# Side-chain replacements in a minibinder against a peroxiredoxin

The surface this binder covers is made mostly of loops, rich in aromatic rings and histidines, with charged residues around them. It belongs to a thioredoxin-dependent peroxiredoxin from Micrococcaceae, and the 70-residue minibinder lays its second and third helices across it. All structures and effects on binding described here come from a prediction model, and none is a laboratory measurement.

Target sequence: MGSLIPAVSLPNQFGEPVSLEGIGAARAFVVFYPFAFSRVCTGELAALERMRPTLEASGVSLHGISVDHKHALRAYATEQGIGFDLLADFWPHGEVARAFGCFDEDHGRALRSTFLLAGGEVVDHFSSGIGEPRSGQDYLDAVARLSP

Starting binder: QLSFAERIYKEFEKALKEVGDPDELSKKILDLFIESFKEDLKNGEKIDEEFIENFTKNFKYHLEFIKELQ

Co-folded model of the target and the binder:
């Protein structure tokens, strides 16, 4: 369960580099999803935006990751009112998703896998099928399992 | 022979043709990919064969995903 966080940085939708080790030193969800602009992804990210104040009150930041280009992610975040980082695993294509073991080689996209980072390690994960949203309760349950 | 922009455009057209009749979402995705490429050029990104192939591959995978889950 305590696997290493990949030593990589990805640009957010504004082109700002975000270090996965940096965010994982505290507490962070890394939420992989296949591609922006799908109905399932849009519903999930909207639900996470509504949960964001609760998660942040527990010291947990949110970071979405997909293989989309940062410009597409910026348009997406603006349209959907997403206030948390959307990170572009665009180049090399899907390399970070591969490092987390959640890249679908046959379809060239990330799975719907969420990882909880804490104390410099990956401490929890959960996923759903390609057509199924992850449950908001799974996020809350994962936070509840963290040690104070 | 062809400029990088012309090559990207031809590859995007080919990918759209392989997907079939594009809907409004597919056209939106095309527009975003064109603008993404223009932004990278404006920002001085190194454009080589590998970069072009990545843009094309990404676009094709995105279109396939949209059709799969529509």
């Amino acid at each position: 369960m305590g696997s290493l966080i990949p030593a990589v940085s990805l640009p957010n939708q504004f082109g700002e580099p975000v270090s996965l080790e940096g965010i994982g030193a505290a507490r962070a969800f890394v939420v992989f999803y296949p591609f922006a602009f799908s109905r399932v992804c849009t519903g999930e990210l909207a639900a996470l935006e509504r949960m964001r104040p609760t998660l942040e009150a527990s010291g947990v930041s949110l970071h979405g990751i997909s293989v989309d280009h940062k410009h597409a992610l910026r348009a997406y975040a603006t349209e959907q009112g997403i206030g948390f980082d959307l990170l572009a695993d665009f180049w090399p294509h899907g390399e970070v998703a591969r490092a987390f073991g959640c890249f679908d080689e046959d379809h060239g996209r990330a799975l719907r896998s969420t990882f909880l980072l804490a104390g410099g390690e990956v401490v929890d994960h959960f996923s759903s099928g390609i057509g199924e949203p992850r449950s908001g309760q799974d996020y809350l349950d994962a936070v509840a399992r963290l040690s104070p | 022979q062809l400029s990088f922009a012309e090559r990207i455009y031809k590859e995007f057209e080919k990918a759209l043709k392989e997907v079939g009749d594009p809907d409004e979402l597919s056209k939106k995705i095309l527009d975003l990919f064109i603008e993404s490429f223009k932004e990278d050029l404006k920002n001085g990104e190194k454009i080589d064969e590998e970069f072009i192939e990545n843009f094309t591959k990404n676009f094709k995978y995105h279109l396939e995903f949209i059709k799969e889950l529509q």

Each trial alters the incumbent, the best design so far, and is compared with it.

## Ser36→Ala

What follows when this helix 2 serine loses its hydroxyl? Computed binding goes up. Serine hydrogen-bonds to the target's His69 and touches His71, while alanine stays against both rings without the bond. Alanine's stronger preference for helices may outweigh that loss. This design becomes the incumbent.

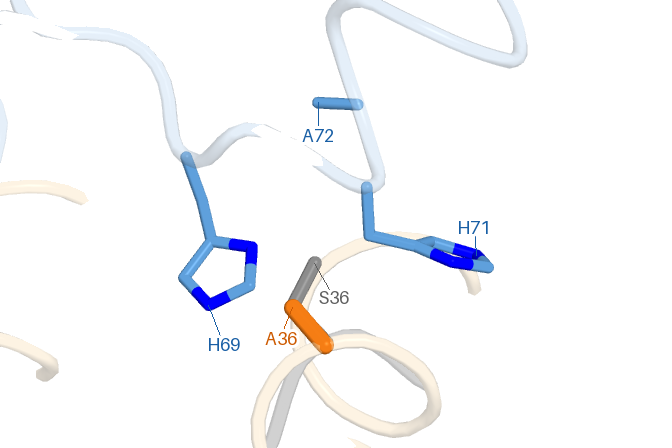
Binder Ser36→Ala beside target His69, His71 and Ala72, with the old side chain gray, the new one orange and target residues blue. The close-ups each come from a single predicted structure, whose polar contacts are dashed; the discussion ignores those that don't recur across predictions.

## Asn54→Gln

How does a longer amide fare here in helix 3? Computed binding is essentially unchanged. Asparagine hydrogen-bonds to the backbone of the target's Phe90 and rests against Trp91. Glutamine gives up the bond but reaches target His93 as well as Trp91, perhaps an even trade. Asn54 stays.

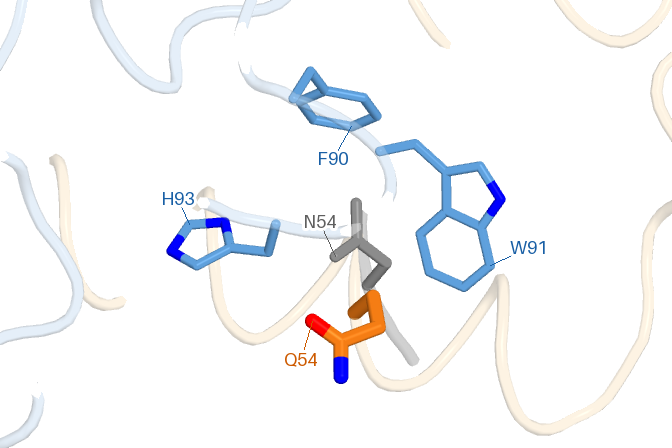
Binder Asn54→Gln with target Phe90, Trp91 and His93.

## Phe55→Trp and Phe65→His

What if two helix 3 phenylalanines become different rings? Computed binding goes down sharply, and the model cannot place the binder reliably. Phe55 ordinarily lies against the target's His69 and Phe90, and Phe65 against Pro34, Phe35, Ser38, Arg109 and Ile130. Tryptophan may be too bulky or histidine too polar, but the pair does not separate these possibilities. Neither is kept.

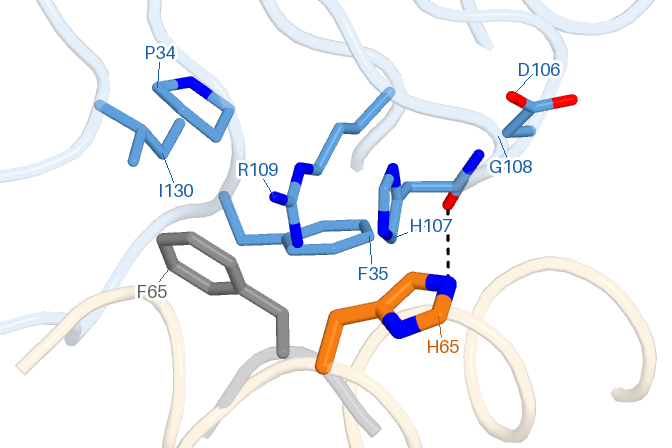
Binder Phe65→His among target residues including Pro34, Phe35, Arg109 and Ile130.

## Lys57→Tyr

Does a ring in place of this helix 3 lysine matter? Computed binding holds about level. Lysine leans on the target's His93, whereas tyrosine finds no lasting partner, so that contact appears dispensable. The incumbent stands.

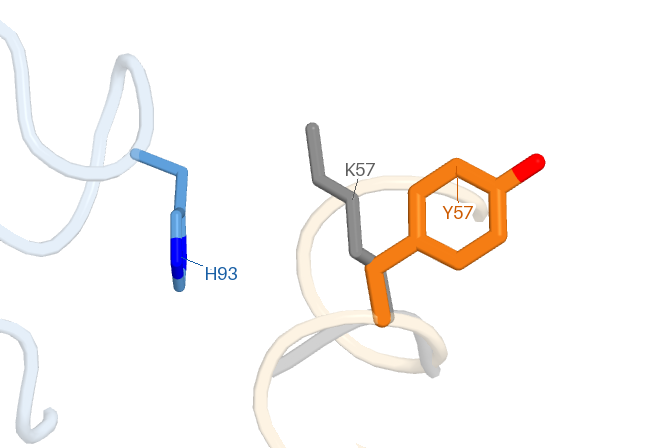
Binder Lys57→Tyr near target His93.

## Ala36→Tyr and Asn58→Phe

What comes of adding an aromatic ring to each contacting helix? The result is a much poorer predicted binder, with no dependable placement on the target. In the incumbent, Ala36 sits against target His69 and His71, while Asn58 hydrogen-bonds to target His93 and the Val67 backbone. Either ring could crowd its site, and phenylalanine's side chain cannot supply those bonds. Both are dropped.

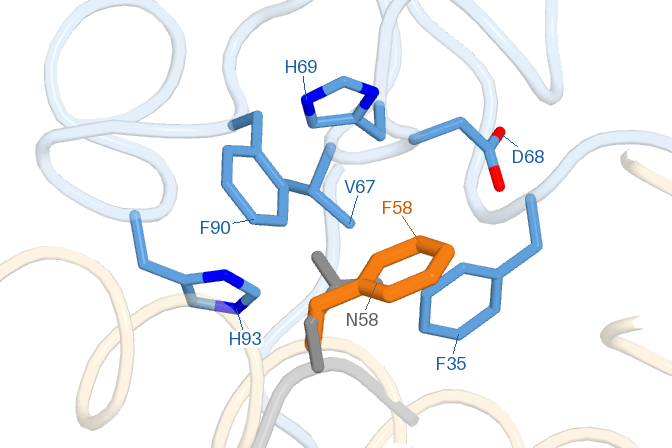
Binder Asn58→Phe with target Phe35, Val67, Asp68, His69, Phe90 and His93.

## Tyr61→Asp and Leu69→Phe

What happens when helix 3 loses one ring and gains another? This is a better predicted binder, and both replacements enter the incumbent. Tyr61 touches the target's Phe35, His93, His107 and Gly108, of which aspartate keeps only Phe35. Phe69 takes over leucine's contact with target Ile130. Binder Ile66 now meets target Ser38, while binder Glu68 loses its salt bridge to target Arg109.

The broader phenylalanine may cover Ile130 better, but the credit belongs to the pair.

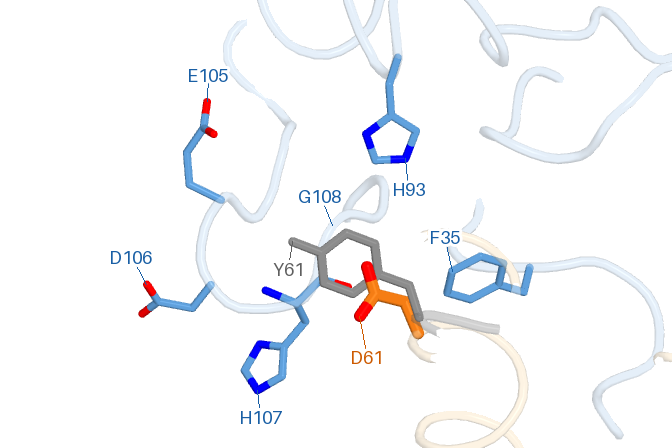
Binder Tyr61→Asp near target residues including Phe35, His93, His107 and Gly108.

## Asn58→Tyr

How does a ring at position 58 do by itself? Computed binding goes down steeply. Tyrosine touches more of the target, adding Phe35 and a hydrogen bond to Asp68, but forfeits the bond to the Val67 backbone. In helix 2, binder Glu35 and Glu39 lose target His71, and binder Lys28 loses target Phe37. The ring probably forces the binder to sit differently, so Asn58 is retained.

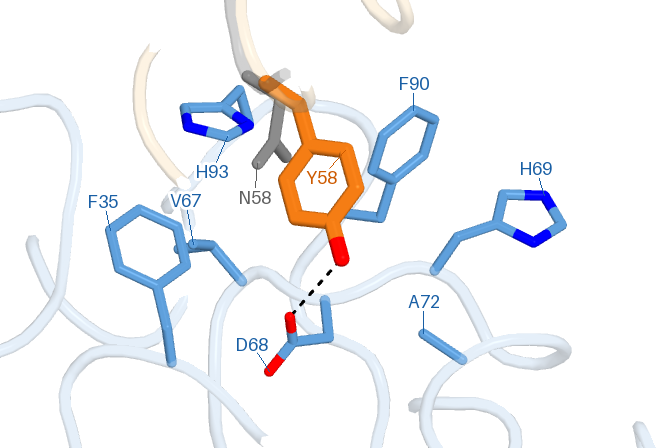
Binder Asn58→Tyr among target residues including Phe35, Val67, Asp68, Phe90 and His93.

## His62→Ser

What does a small hydroxyl side chain do in place of this helix 3 histidine? It makes a far poorer predicted binder. Histidine touches the target's Phe35 and hydrogen-bonds to target Asp68 and the backbone of target Ala36. Serine keeps only the Phe35 contact, presumably being too short to span the polar partners. The binder also moves, taking its Lys28 and Leu32 off target Phe37. His62 remains.

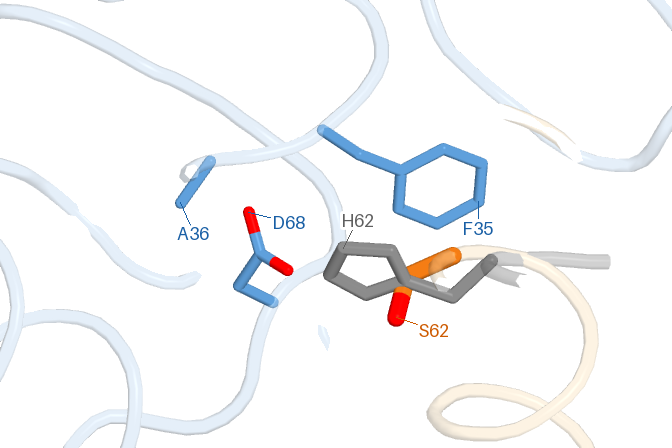
Binder His62→Ser with target Phe35, Ala36 and Asp68.

## Phe51→Glu and Asn58→Tyr

What if Tyr58 is accompanied by an acid earlier in helix 3? Computed binding goes down a long way. Glu51 keeps phenylalanine's contact with the target's Trp91 and adds Phe90. Tyr58 again exchanges the bond to target Val67 for one to Asp68, and helix 2 contacts are rearranged. Since tyrosine alone is already so costly, glutamate's own effect is unclear. Neither is adopted.

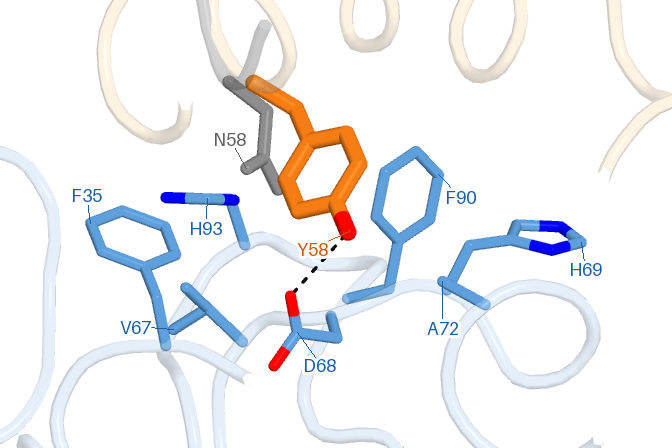
Binder Asn58→Tyr, made alongside Phe51→Glu, with target residues including Val67, Asp68 and Phe90.

## Ala36→Ser and Asp61→Tyr

How do the original residues at 36 and 61 perform with Phe69 present? The design is a poorer predicted binder. Serine recovers its hydrogen bond to the target's His69, and tyrosine again reaches target His107 and Gly108, so added contacts need not mean improvement. The result agrees with the earlier preference for Ala36, but does not isolate position 61. The incumbent keeps Ala36 and Asp61.

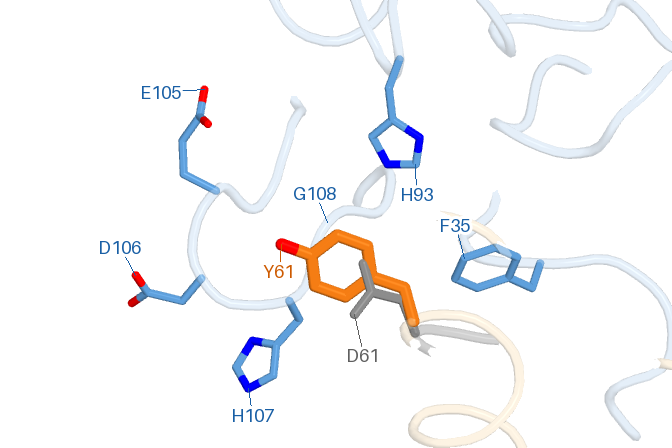
Binder Asp61→Tyr near target residues including Phe35, His107 and Gly108.

## Lys28→Thr

What is the effect of a short, neutral residue here in helix 2? Computed binding scarcely moves. Lysine lies along the target's Phe37 and forms a salt bridge with Glu79, and threonine maintains neither contact. Salt bridges at an interface's edge compete with water, which may explain the indifference. Lys28 stays.

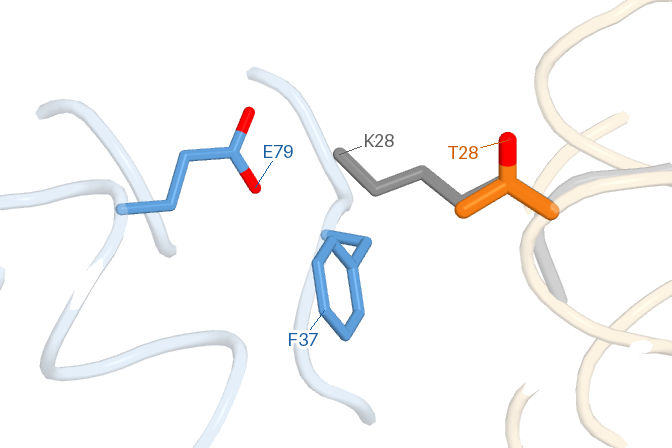
Binder Lys28→Thr with target Phe37 and Glu79.

## Leu25→Val and Phe69→Leu

What follows from shrinking a hydrophobic residue in each contacting helix? Computed binding goes down. Position 25 only grazes the target's Phe37 with either side chain, while at 69 a full contact with target Ile130 dwindles to a brush. That points toward Phe69 being useful, although valine's lower helix preference could contribute. Both replacements are discarded.

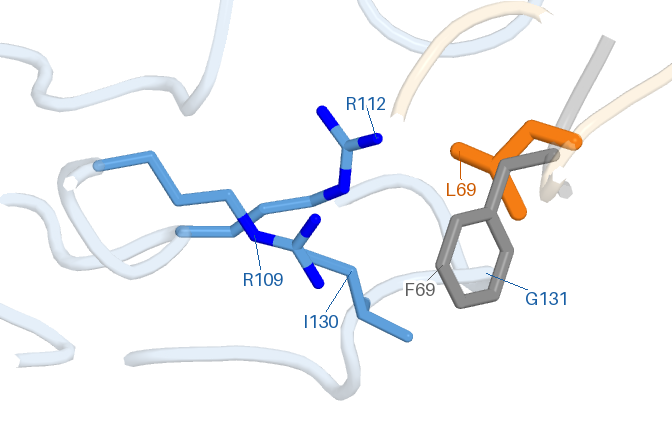
Binder Phe69→Leu with target Arg109, Arg112, Ile130 and Gly131.

## Phe55→Tyr

What does a hydroxyl on this helix 3 ring change? Computed binding stays much the same. The ring remains against the target's Phe90, and its nonpolar contact with target His69 becomes a hydrogen bond. The site seems to accept either arrangement, and Phe55 is left in place.

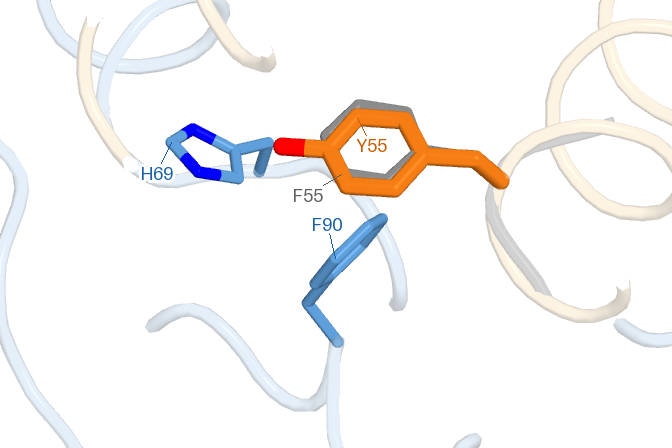
Binder Phe55→Tyr with target His69 and Phe90.

## Phe51→Ile

How does a branched aliphatic residue compare with this ring early in helix 3? It gives a better predicted binder. Both side chains rest against the target's Trp91, so the contacts do not explain the gain, though the smaller isoleucine may fit more comfortably. Ile51 joins the incumbent.

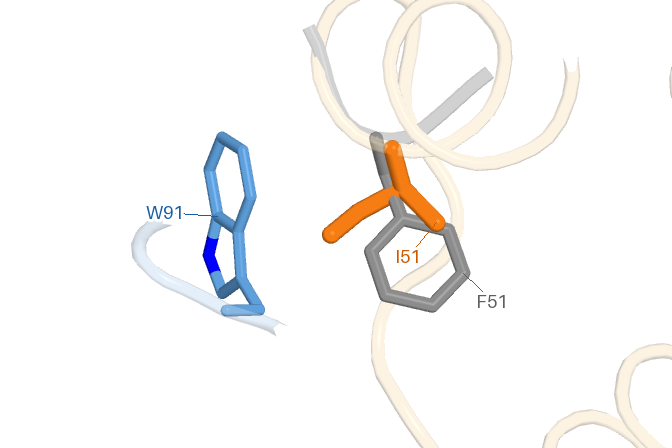
Binder Phe51→Ile beside target Trp91.

## Glu50→Arg

Does reversing the neighbouring charge make a difference? Computed binding shows no real change. Glutamate and arginine both lie against the target's Trp91, suggesting that the contact relies on their carbon stems more than their charged tips. Glu50 is kept.

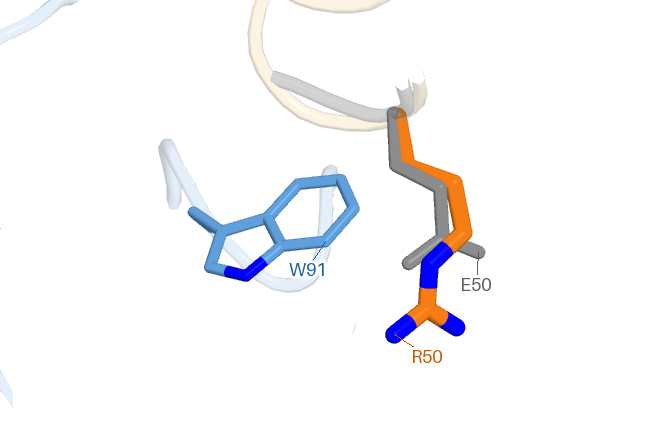
Binder Glu50→Arg beside target Trp91.

## Phe65→Leu

What happens when position 65 stays hydrophobic but loses its ring? Computed binding goes down heavily, and the model finds no trustworthy arrangement of the complex. Phenylalanine spans the target's Pro34, Phe35, Ser38, Arg109 and Ile130, a patch that leucine probably cannot fill. The earlier pair containing His65 also fits a need for a large nonpolar ring. Phe65 stays.

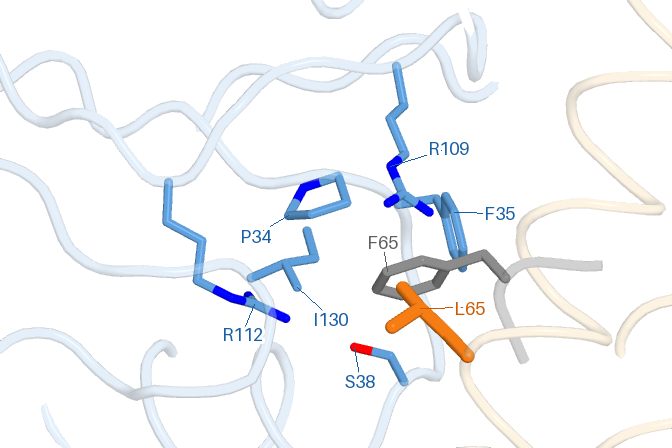
Binder Phe65→Leu with target Pro34, Phe35, Ser38, Arg109, Arg112 and Ile130.

## Asn54→Asp and Phe69→Arg

How does helix 3 respond to two new charges? The design is a much poorer predicted binder. Aspartate still touches the target's Trp91 but loses the hydrogen bonds Asn54 makes to His93 and the Phe90 backbone. Arg69 leaves target Ile130 and merely skims target Arg39, a like charge. Either replacement could be responsible, and neither is carried forward.

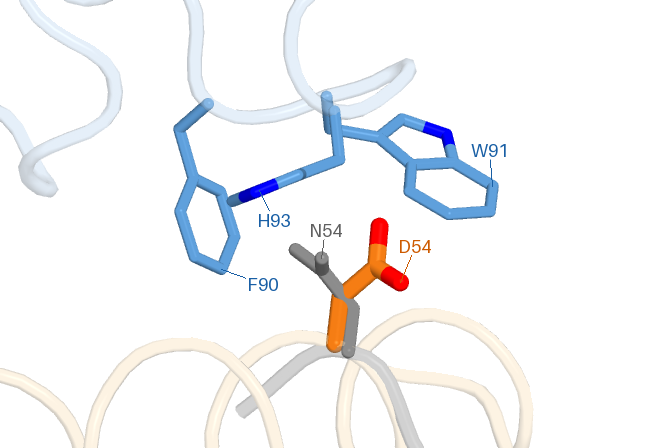
Binder Asn54→Asp with target Phe90, Trp91 and His93.

## The resulting design

The best design overall carries Ser36→Ala, Phe51→Ile, Tyr61→Asp and Leu69→Phe. It is a far better predicted binder than the starting design, and its interface is modelled with confidence.

Final binder: QLSFAERIYKEFEKALKEVGDPDELSKKILDLFIEAFKEDLKNGEKIDEEIIENFTKNFKDHLEFIKEFQ

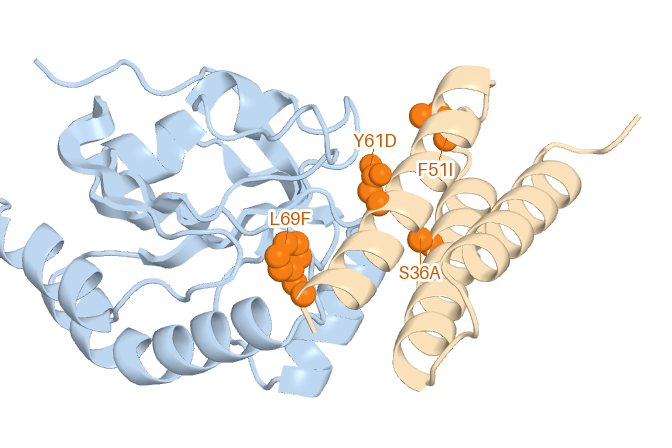
The final complex, with the target pale blue, the binder pale orange and side chains that differ from the start as orange spheres.

## What this target wants from a binder

The predictions favor keeping a core of helix 3 residues. Asn58 offers a compact amide to the target's Val67 backbone, His62 links target Ala36 and Asp68, and Phe65 covers the patch around target Pro34, Phe35 and Ile130. Enlarging the first to tyrosine, or shrinking the others to serine and leucine, sharply lowers computed binding.

Around this core, the predictions favor a small alanine at binder position 36 against target His69, and isoleucine at 51 against target Trp91. Position 55 accepts phenylalanine or tyrosine beside target Phe90. Asp61 with the nonpolar Phe69 is favored as a pair, whereas introducing charges at both 54 and 69 is disfavored. Binder Glu35, Glu39 and Asp40 meet the target's His69 to His71 stretch, but their importance is untested.

Binder positions 28, 50 and 57 tolerate the replacements tried, and 54 accepts either amide. Overall, the predictions favor side chains sized to their sites over those that simply add contacts.